The target is UPF0235 protein HYPDE_39368, from Pseudomonadota.

Target sequence: MSDVRDGAFPERKPWRHGAACVIAHFRLTPKSSKDAVEGVTSTSDGPAFQARVRAVPEHGAANEALEELVARWLNLPKRSVSLASGGKSRLKALRIAGEPEALDRLLQMKINEFQR

Starting binder: SYVARADRRVDRLQARLRRQVTPRGVRELRRLAREIRRAARERGDLTEDERAMLRYRAAETRLYARIGARLLAAQ

This is the structural model for those sequences.
């Protein structure tokens, strides 16, 4: 951070609005001891939610586990969450279907929960 | 894709403005926001999701420029 004026700008968010959705970015750690979304981390592509899944990284299992985890985390139907990009990468983009301003508020609430 | 390139350009200019607020940085963000908004309206090779993402990003970029301009005026 360069100076006191840096705090005047909005923080970059790990999601962007789409049409009837948001695209949210995750850094996925597979083969972990738990299934959880644990906060926000910096990546080469910008900020992302940090996620862990127990599932192995093979045959799409970790991707499916991530989709299910995110649906549970946001209390949304499983069908609302799908992989948009990052099939073999640990940097994933998920499409989350829904009204973008409502999802914006929901995701911001989740970020605030990490900071308590 | 166009969206990915636009995102990288916005990210670079916003990061630069965060480091040091300058009249040039504000002007560059304003120009980029206009370019992105025009692209969202006029490009034939975008999906509706991509247009919405570009409209959102253009609005965010304009906000950065407004904040930068206010900080310059307060100096």

All structures and binding changes here come from a model's predictions, not from measurements.

## Step 1: positions 49 and 52

With Asp49→Ser and Ala52→Gly, the binder is predicted to bind about as well, and the start remains the working design. In the starting design, Asp49 pairs with target Arg95 and hydrogen-bonds to the target's Ala19 backbone, while Ala52 rests on target Gly18. The model cannot place the variant reliably, so the tie is unexplained.

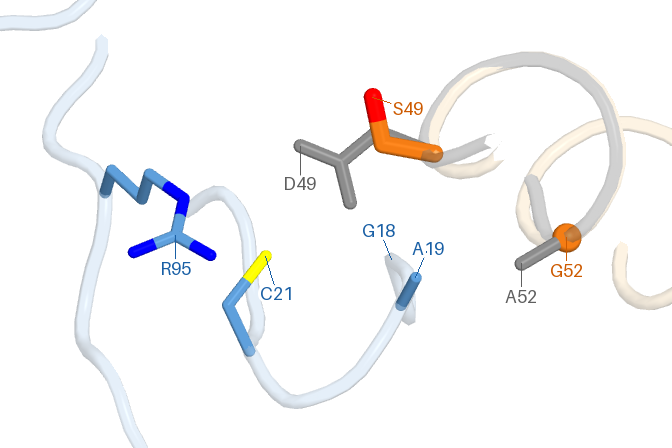
Asp49→Ser and Ala52→Gly on the earlier pose near target Gly18, Ala19 and Arg95, with old side chains gray, new ones orange and target residues blue. Here and below, any dashes link polar atoms that lie close in one sampled model; the text goes by what most predictions agree on, which may be fewer bonds.

## Step 2: positions 64 and 71

Tyr64→Phe with Leu71→Phe is predicted to bind more tightly and becomes the working design. Phe64 still covers target Phe9 and Pro10, though it lacks the hydroxyl that bonded to the target backbone. Residue 71 moves from target Phe9 to Arg5. Either change could be responsible.

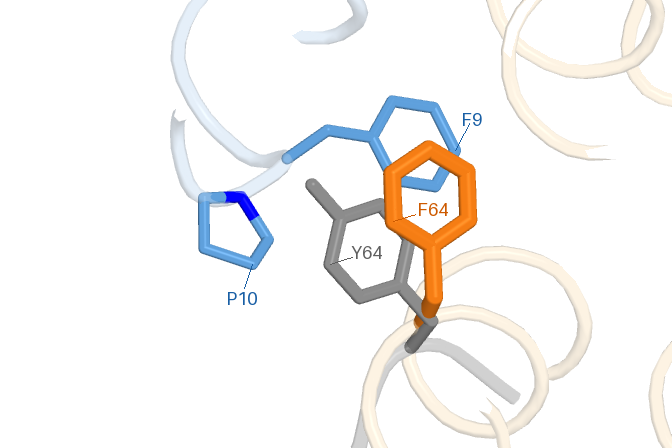
Tyr64→Phe beside target Phe9 and Pro10.

## Step 3: positions 60 and 71

Glu60→Tyr and Phe71→Tyr make binding far less likely, by the model, and are dropped. Glu60 had no stable contact, and Phe71 lay against target Arg5. The variant's placement is uncertain, leaving the cause open.

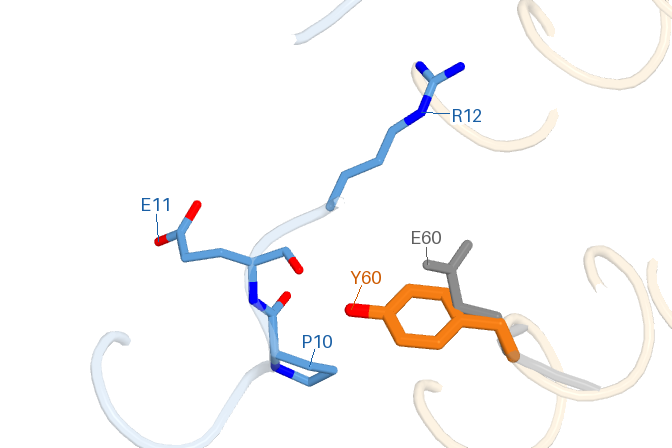
Glu60→Tyr on the earlier pose, near target Pro10, Glu11 and Arg12.

## Step 4: positions 11 and 71

Asp11→Gln plus Phe71→Trp is predicted to bind far worse and is set aside. No dependable pose emerges. Losing Asp11's salt bridge to target Arg12 may matter, as may a bulkier ring beside target Arg5.

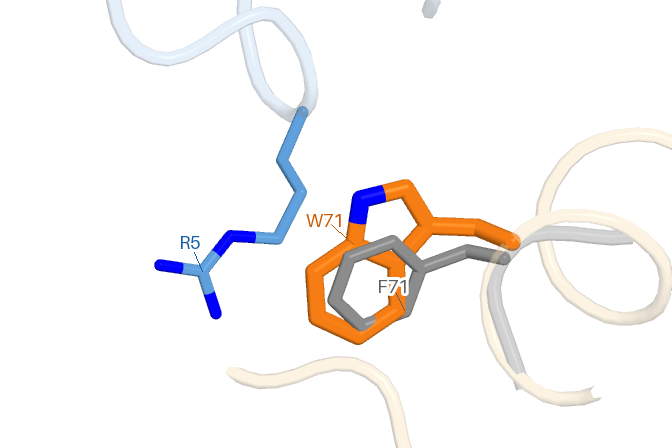
Phe71→Trp on the earlier pose, beside target Arg5.

## Step 5: positions 53 and 71

After Met53→Gln and Phe71→Leu, the design is predicted to bind much more tightly, and both changes stay. The binder shifts. Met53 lay on target Arg16 and Ile23, whereas Gln53's amide hydrogen-bonds to the target's Ala19 backbone. The restored Leu71 trades target Arg5 for Gly7 and Phe9, a nonpolar patch that plausibly suits leucine. The two contributions cannot be separated.

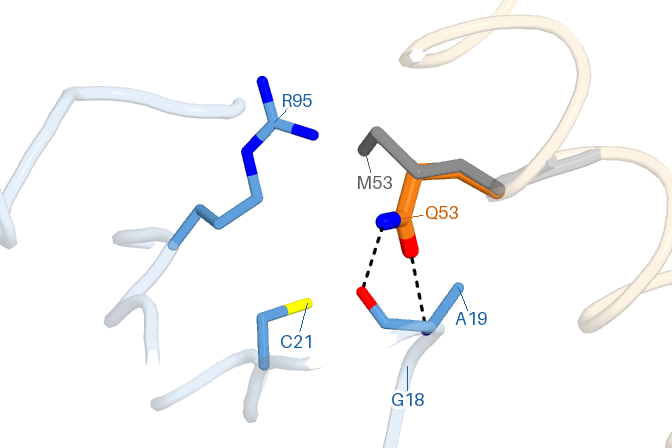
Met53→Gln near target Gly18, Ala19 and Arg95, with the old binder laid onto the new pose.

## Step 6: positions 11 and 14

The pair Asp11→Asn and Gln14→Thr is predicted to bind more weakly and is not kept. Previously without steady partners, these positions now reach the target: Asn11 at Asp45 and Gly46, Thr14 at Phe9. However, the pose moves and binder Arg18 loses its hold on target Arg12 and the Pro10 backbone, which may offset the gains.

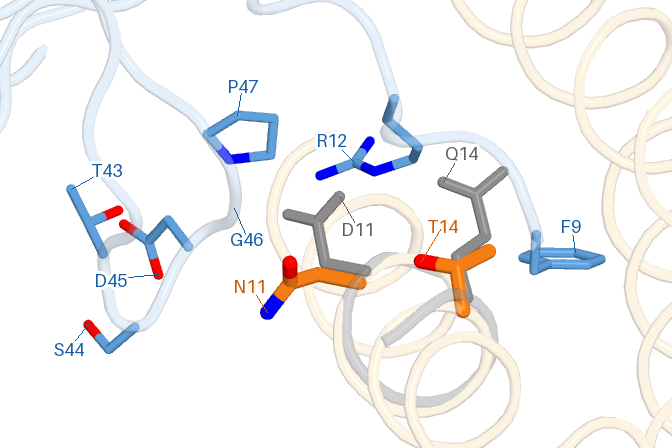
Asp11→Asn and Gln14→Thr near target Phe9, Asp45 and Gly46, with the old binder laid onto the new pose.

## Step 7: positions 64 and 71

With Phe64→Met and Leu71→Ile, the binder is predicted to bind far worse, so the working design stands. Both positions keep their target partners, and Met64 adds target Arg12, but the binder shifts and Gln53 loses its backbone hydrogen bond. A flat ring may fit target Phe9 and Pro10 better than a flexible chain, though isoleucine's branching could also be the cost.

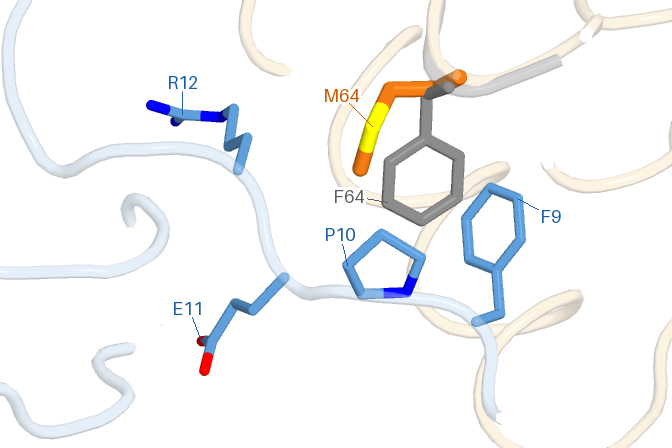
Phe64→Met near target Phe9, Pro10 and Arg12, with the old binder laid onto the new pose.

## Step 8: positions 4 and 63

Ala4→Val and Leu63→Met leave predicted binding essentially unchanged, and neither is adopted. The larger Val4 settles against target Ser85, while residue 63 loses touch with target Met1. Both contacts look peripheral.

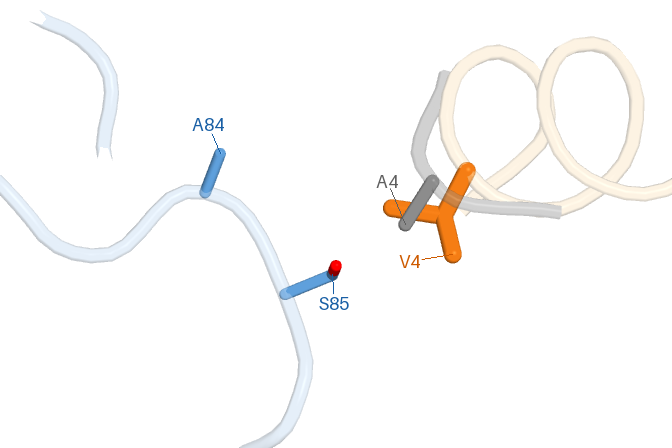
Ala4→Val beside target Ala84 and Ser85.

## Step 9: positions 11, 14 and 57

Together, Asp11→Asn, Gln14→Thr and Arg57→Met are predicted to bind better, and all three carry forward. In a shifted pose, Asn11 hydrogen-bonds to target Arg12 and the Asp45 backbone, Thr14 meets target Phe9, and binder Asp7 pairs with target Arg12.

Only Arg57→Met separates this variant from step 6, so it makes the difference in this setting. Arg57 sat close to the positive target Arg16. Since Met57 only grazes target Arg12, relief of repulsion is the likely benefit.

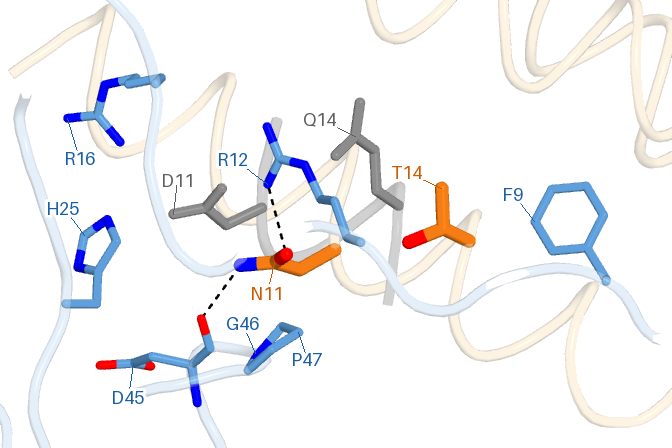
Asp11→Asn and Gln14→Thr among target Phe9, Arg12, Asp45 and Gly46.

## Step 10: positions 29, 49 and 68

Leu29→Val, Asp49→Tyr and Gly68→Ile give a design far less likely to bind, by the model, and it is discarded. Its pose is unresolved. Tyrosine cannot replace Asp49's salt bridge to target Arg95, and isoleucine may crowd target Phe9, which Gly68 and Leu29 only brushed.

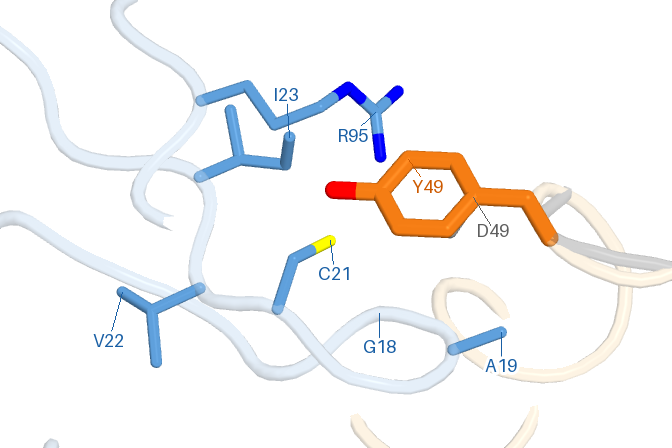
Asp49→Tyr on the earlier pose, near target Ala19 and Arg95.

## Step 11: positions 57 and 67

With Met57→Glu and Ile67→Leu, predicted binding is about level, and the working design stays. Glu57 forms salt bridges with target Arg12 and Arg16, and Leu67 adds target Val4 to its Pro10 contact. The new charge pairs bring no evident gain, perhaps because charged groups pay to shed water.

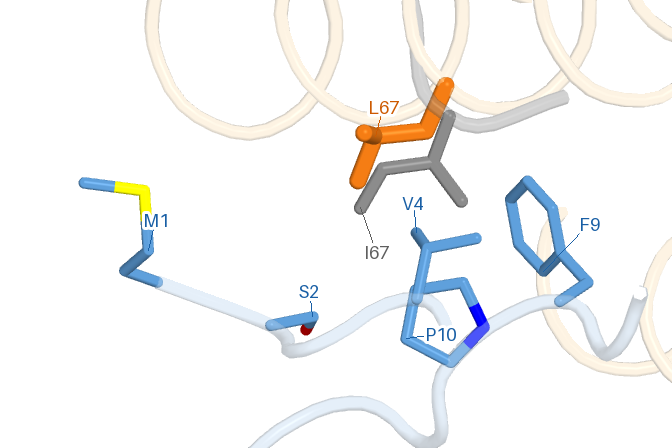
Ile67→Leu near target Val4 and Pro10.

## Step 12: positions 61 and 63

Thr61→Ser with Leu63→Glu is predicted to bind more tightly and is retained. Neither new residue holds a steady contact, and Leu63's contact with target Met1 disappears. Elsewhere, binder Arg18 pairs with target Glu11, Phe64 also reaches that glutamate, and Met57 settles on target Arg16. The benefit appears indirect.

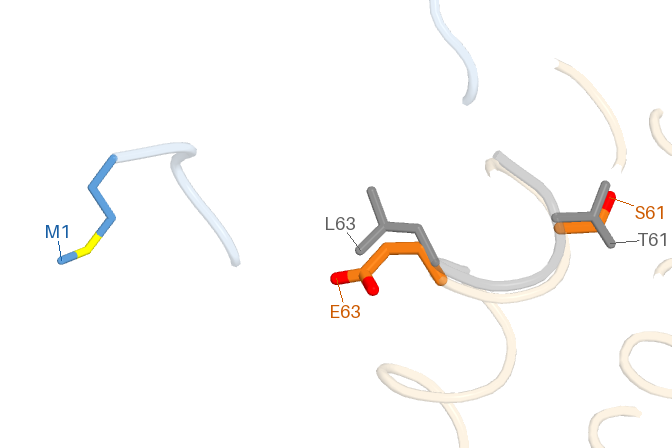
Leu63→Glu and Thr61→Ser, with target Met1.

## Step 13: positions 7, 11 and 29

The changes Asp7→Glu, Asn11→Asp and Leu29→Met are predicted to weaken binding greatly and are left behind. The model finds no convincing pose. Asp7 paired with target Arg12 and Arg16, a geometry that a longer acid may upset. Aspartate at 11 cannot donate Asn11's hydrogen bond to the target's Asp45 backbone. Leu29 was only at the fringe.

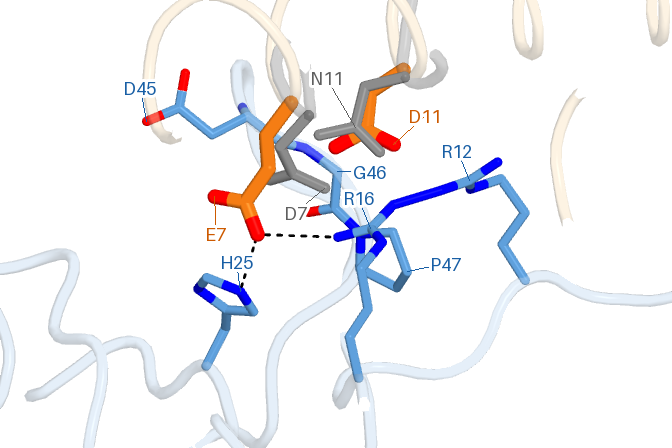
Asn11→Asp and Asp7→Glu near target Arg12, Arg16 and Asp45.

## Step 14: positions 3 and 18

Val3→Ser plus Arg18→Leu is predicted to bind much more weakly, and both are dropped. Arg18 bonded to the target's Phe9 backbone and paired with target Glu11. Leu18 offers only nonpolar contact with target Phe9 and Arg12, and binder Asp7 lets go of that arginine as the pose shifts. Val3 hardly met the target, making position 18 the likelier cause.

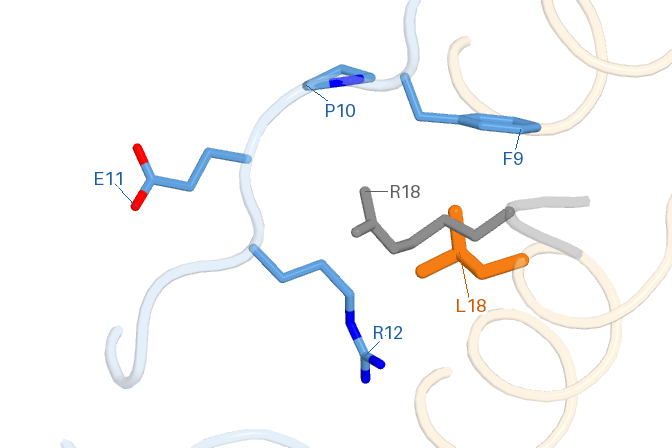
Arg18→Leu near target Phe9, Glu11 and Arg12.

## Step 15: positions 53, 57 and 64

Reverting with Gln53→Met, Met57→Arg and Phe64→Tyr makes the design far less likely to bind, by the model, so the working design holds. Met53 loses the hydrogen bond Gln53 now makes to target Arg16, and Arg57 puts positive charge back beside that residue. Tyr64 regains the target's Pro10 backbone but leaves its Glu11 and Arg12. The pose shifts, and no single reversal can be blamed.

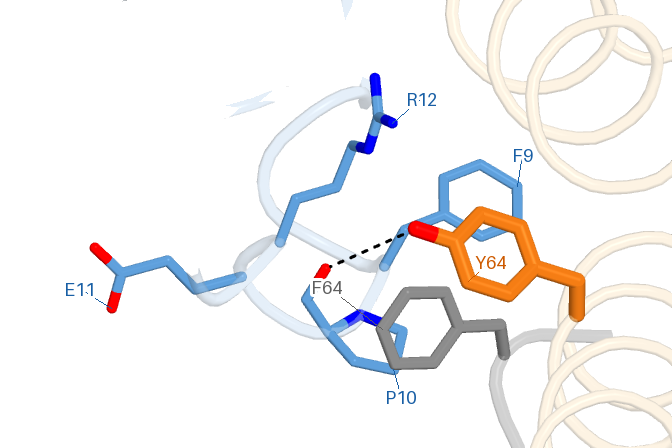
Phe64→Tyr beside target Phe9, Pro10, Glu11 and Arg12.

## Step 16: positions 49 and 53

Asp49→Lys and Gln53→Glu are predicted to bind far worse as a pair and are not taken up. Lys49 abandons target Ala19 and Arg95, probably repelled by the latter. Glu53 forms a salt bridge to target Arg16 but loses target Ile23. Again, a new charge pair brings no net gain.

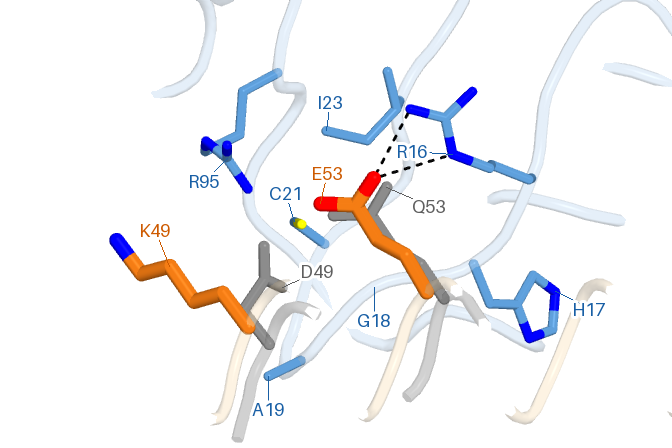
Gln53→Glu and Asp49→Lys near target Arg16, Ala19, Ile23 and Arg95.

## Step 17: positions 29 and 48

Leu29→Met with Glu48→Ala is predicted to bind about equally well and is not carried forward. Residue 29 loses its faint contact with target Phe9, and residue 48 still only skims target Ala19. Tolerance of Met29 suggests that step 13's loss came from positions 7 or 11. Binder Arg18's salt bridge to target Glu11 also disappears, so it may be dispensable.

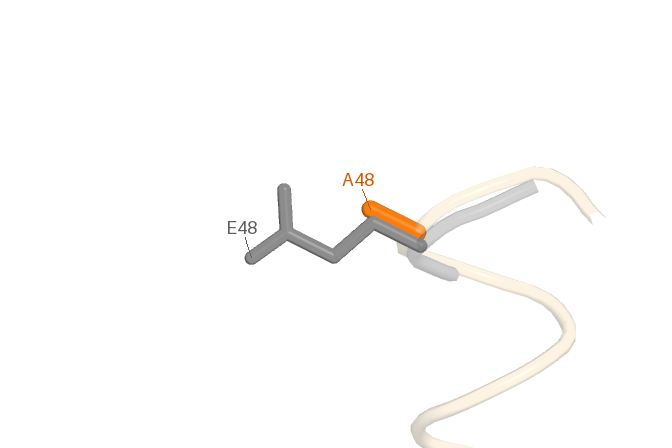
Glu48→Ala, with no target residue close enough to draw.

## Step 18: positions 7 and 17

With Asp7→Tyr and Leu17→Lys, the binder is predicted to bind worse, and the working design is unchanged. Tyr7 lies on target Arg16 and hydrogen-bonds to target His25, but forfeits Asp7's salt bridges. Lys17 leaves target Phe9, which Leu17 covered. Either loss could account for the decline.

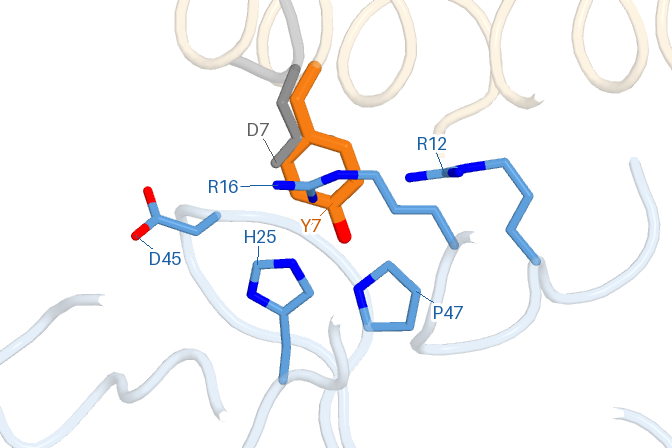
Asp7→Tyr near target Arg12, Arg16 and His25.

## Step 19: positions 64 and 71

Phe64→Glu and Leu71→Arg make binding much less likely, by the model, and are discarded. Phe64 and Leu71 together covered the target from Gly7 to Arg12. Charged replacements probably suit the nonpolar center of this stretch poorly, though the variant has no trustworthy pose to confirm it.

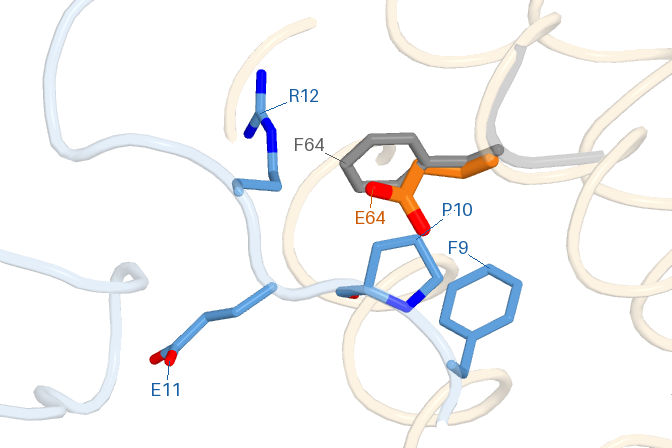
Phe64→Glu on the earlier pose, near target Phe9, Pro10, Glu11 and Arg12.

## The final design

The best design overall comes from step 12. It is predicted to bind far better than the start, with a confidently modelled interface, and carries Asp11→Asn, Gln14→Thr, Met53→Gln, Arg57→Met, Thr61→Ser, Leu63→Glu and Tyr64→Phe.

Final binder: SYVARADRRVNRLTARLRRQVTPRGVRELRRLAREIRRAARERGDLTEDERAQLRYMAAESREFARIGARLLAAQ

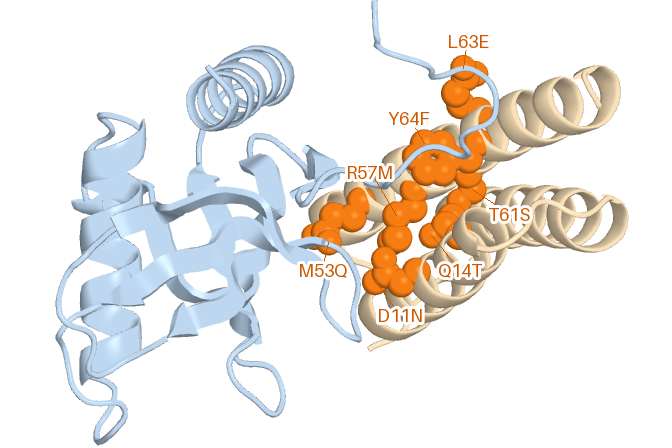
The final complex, with the target pale blue, the binder pale orange and side chains that differ from the start as orange spheres.

The predictions favor a mostly nonpolar cradle for the target loop around Phe9 and Pro10, built from binder Thr14, Leu17, Val21, Phe64, Ile67 and Leu71. Binder Arg18 adds a hydrogen bond to the loop's backbone.

Around target Arg12 and Arg16, they favor short acidic Asp7, Glu60, neutral hydrogen-bonding amides at 11 and 53, and a side chain without positive charge at 57. At the target's strands, binder Tyr56 lies on Arg16 and His17, and binder Asp49 pairs with Arg95, although a variant with serine at 49 held level early on.

The predictions argue against positive charge facing the target's arginines, charged residues in the cradle, and leucine in place of binder Arg18. Most of these preferences are inferred from combined changes, and extra contacts or salt bridges alone do not ensure tighter predicted binding.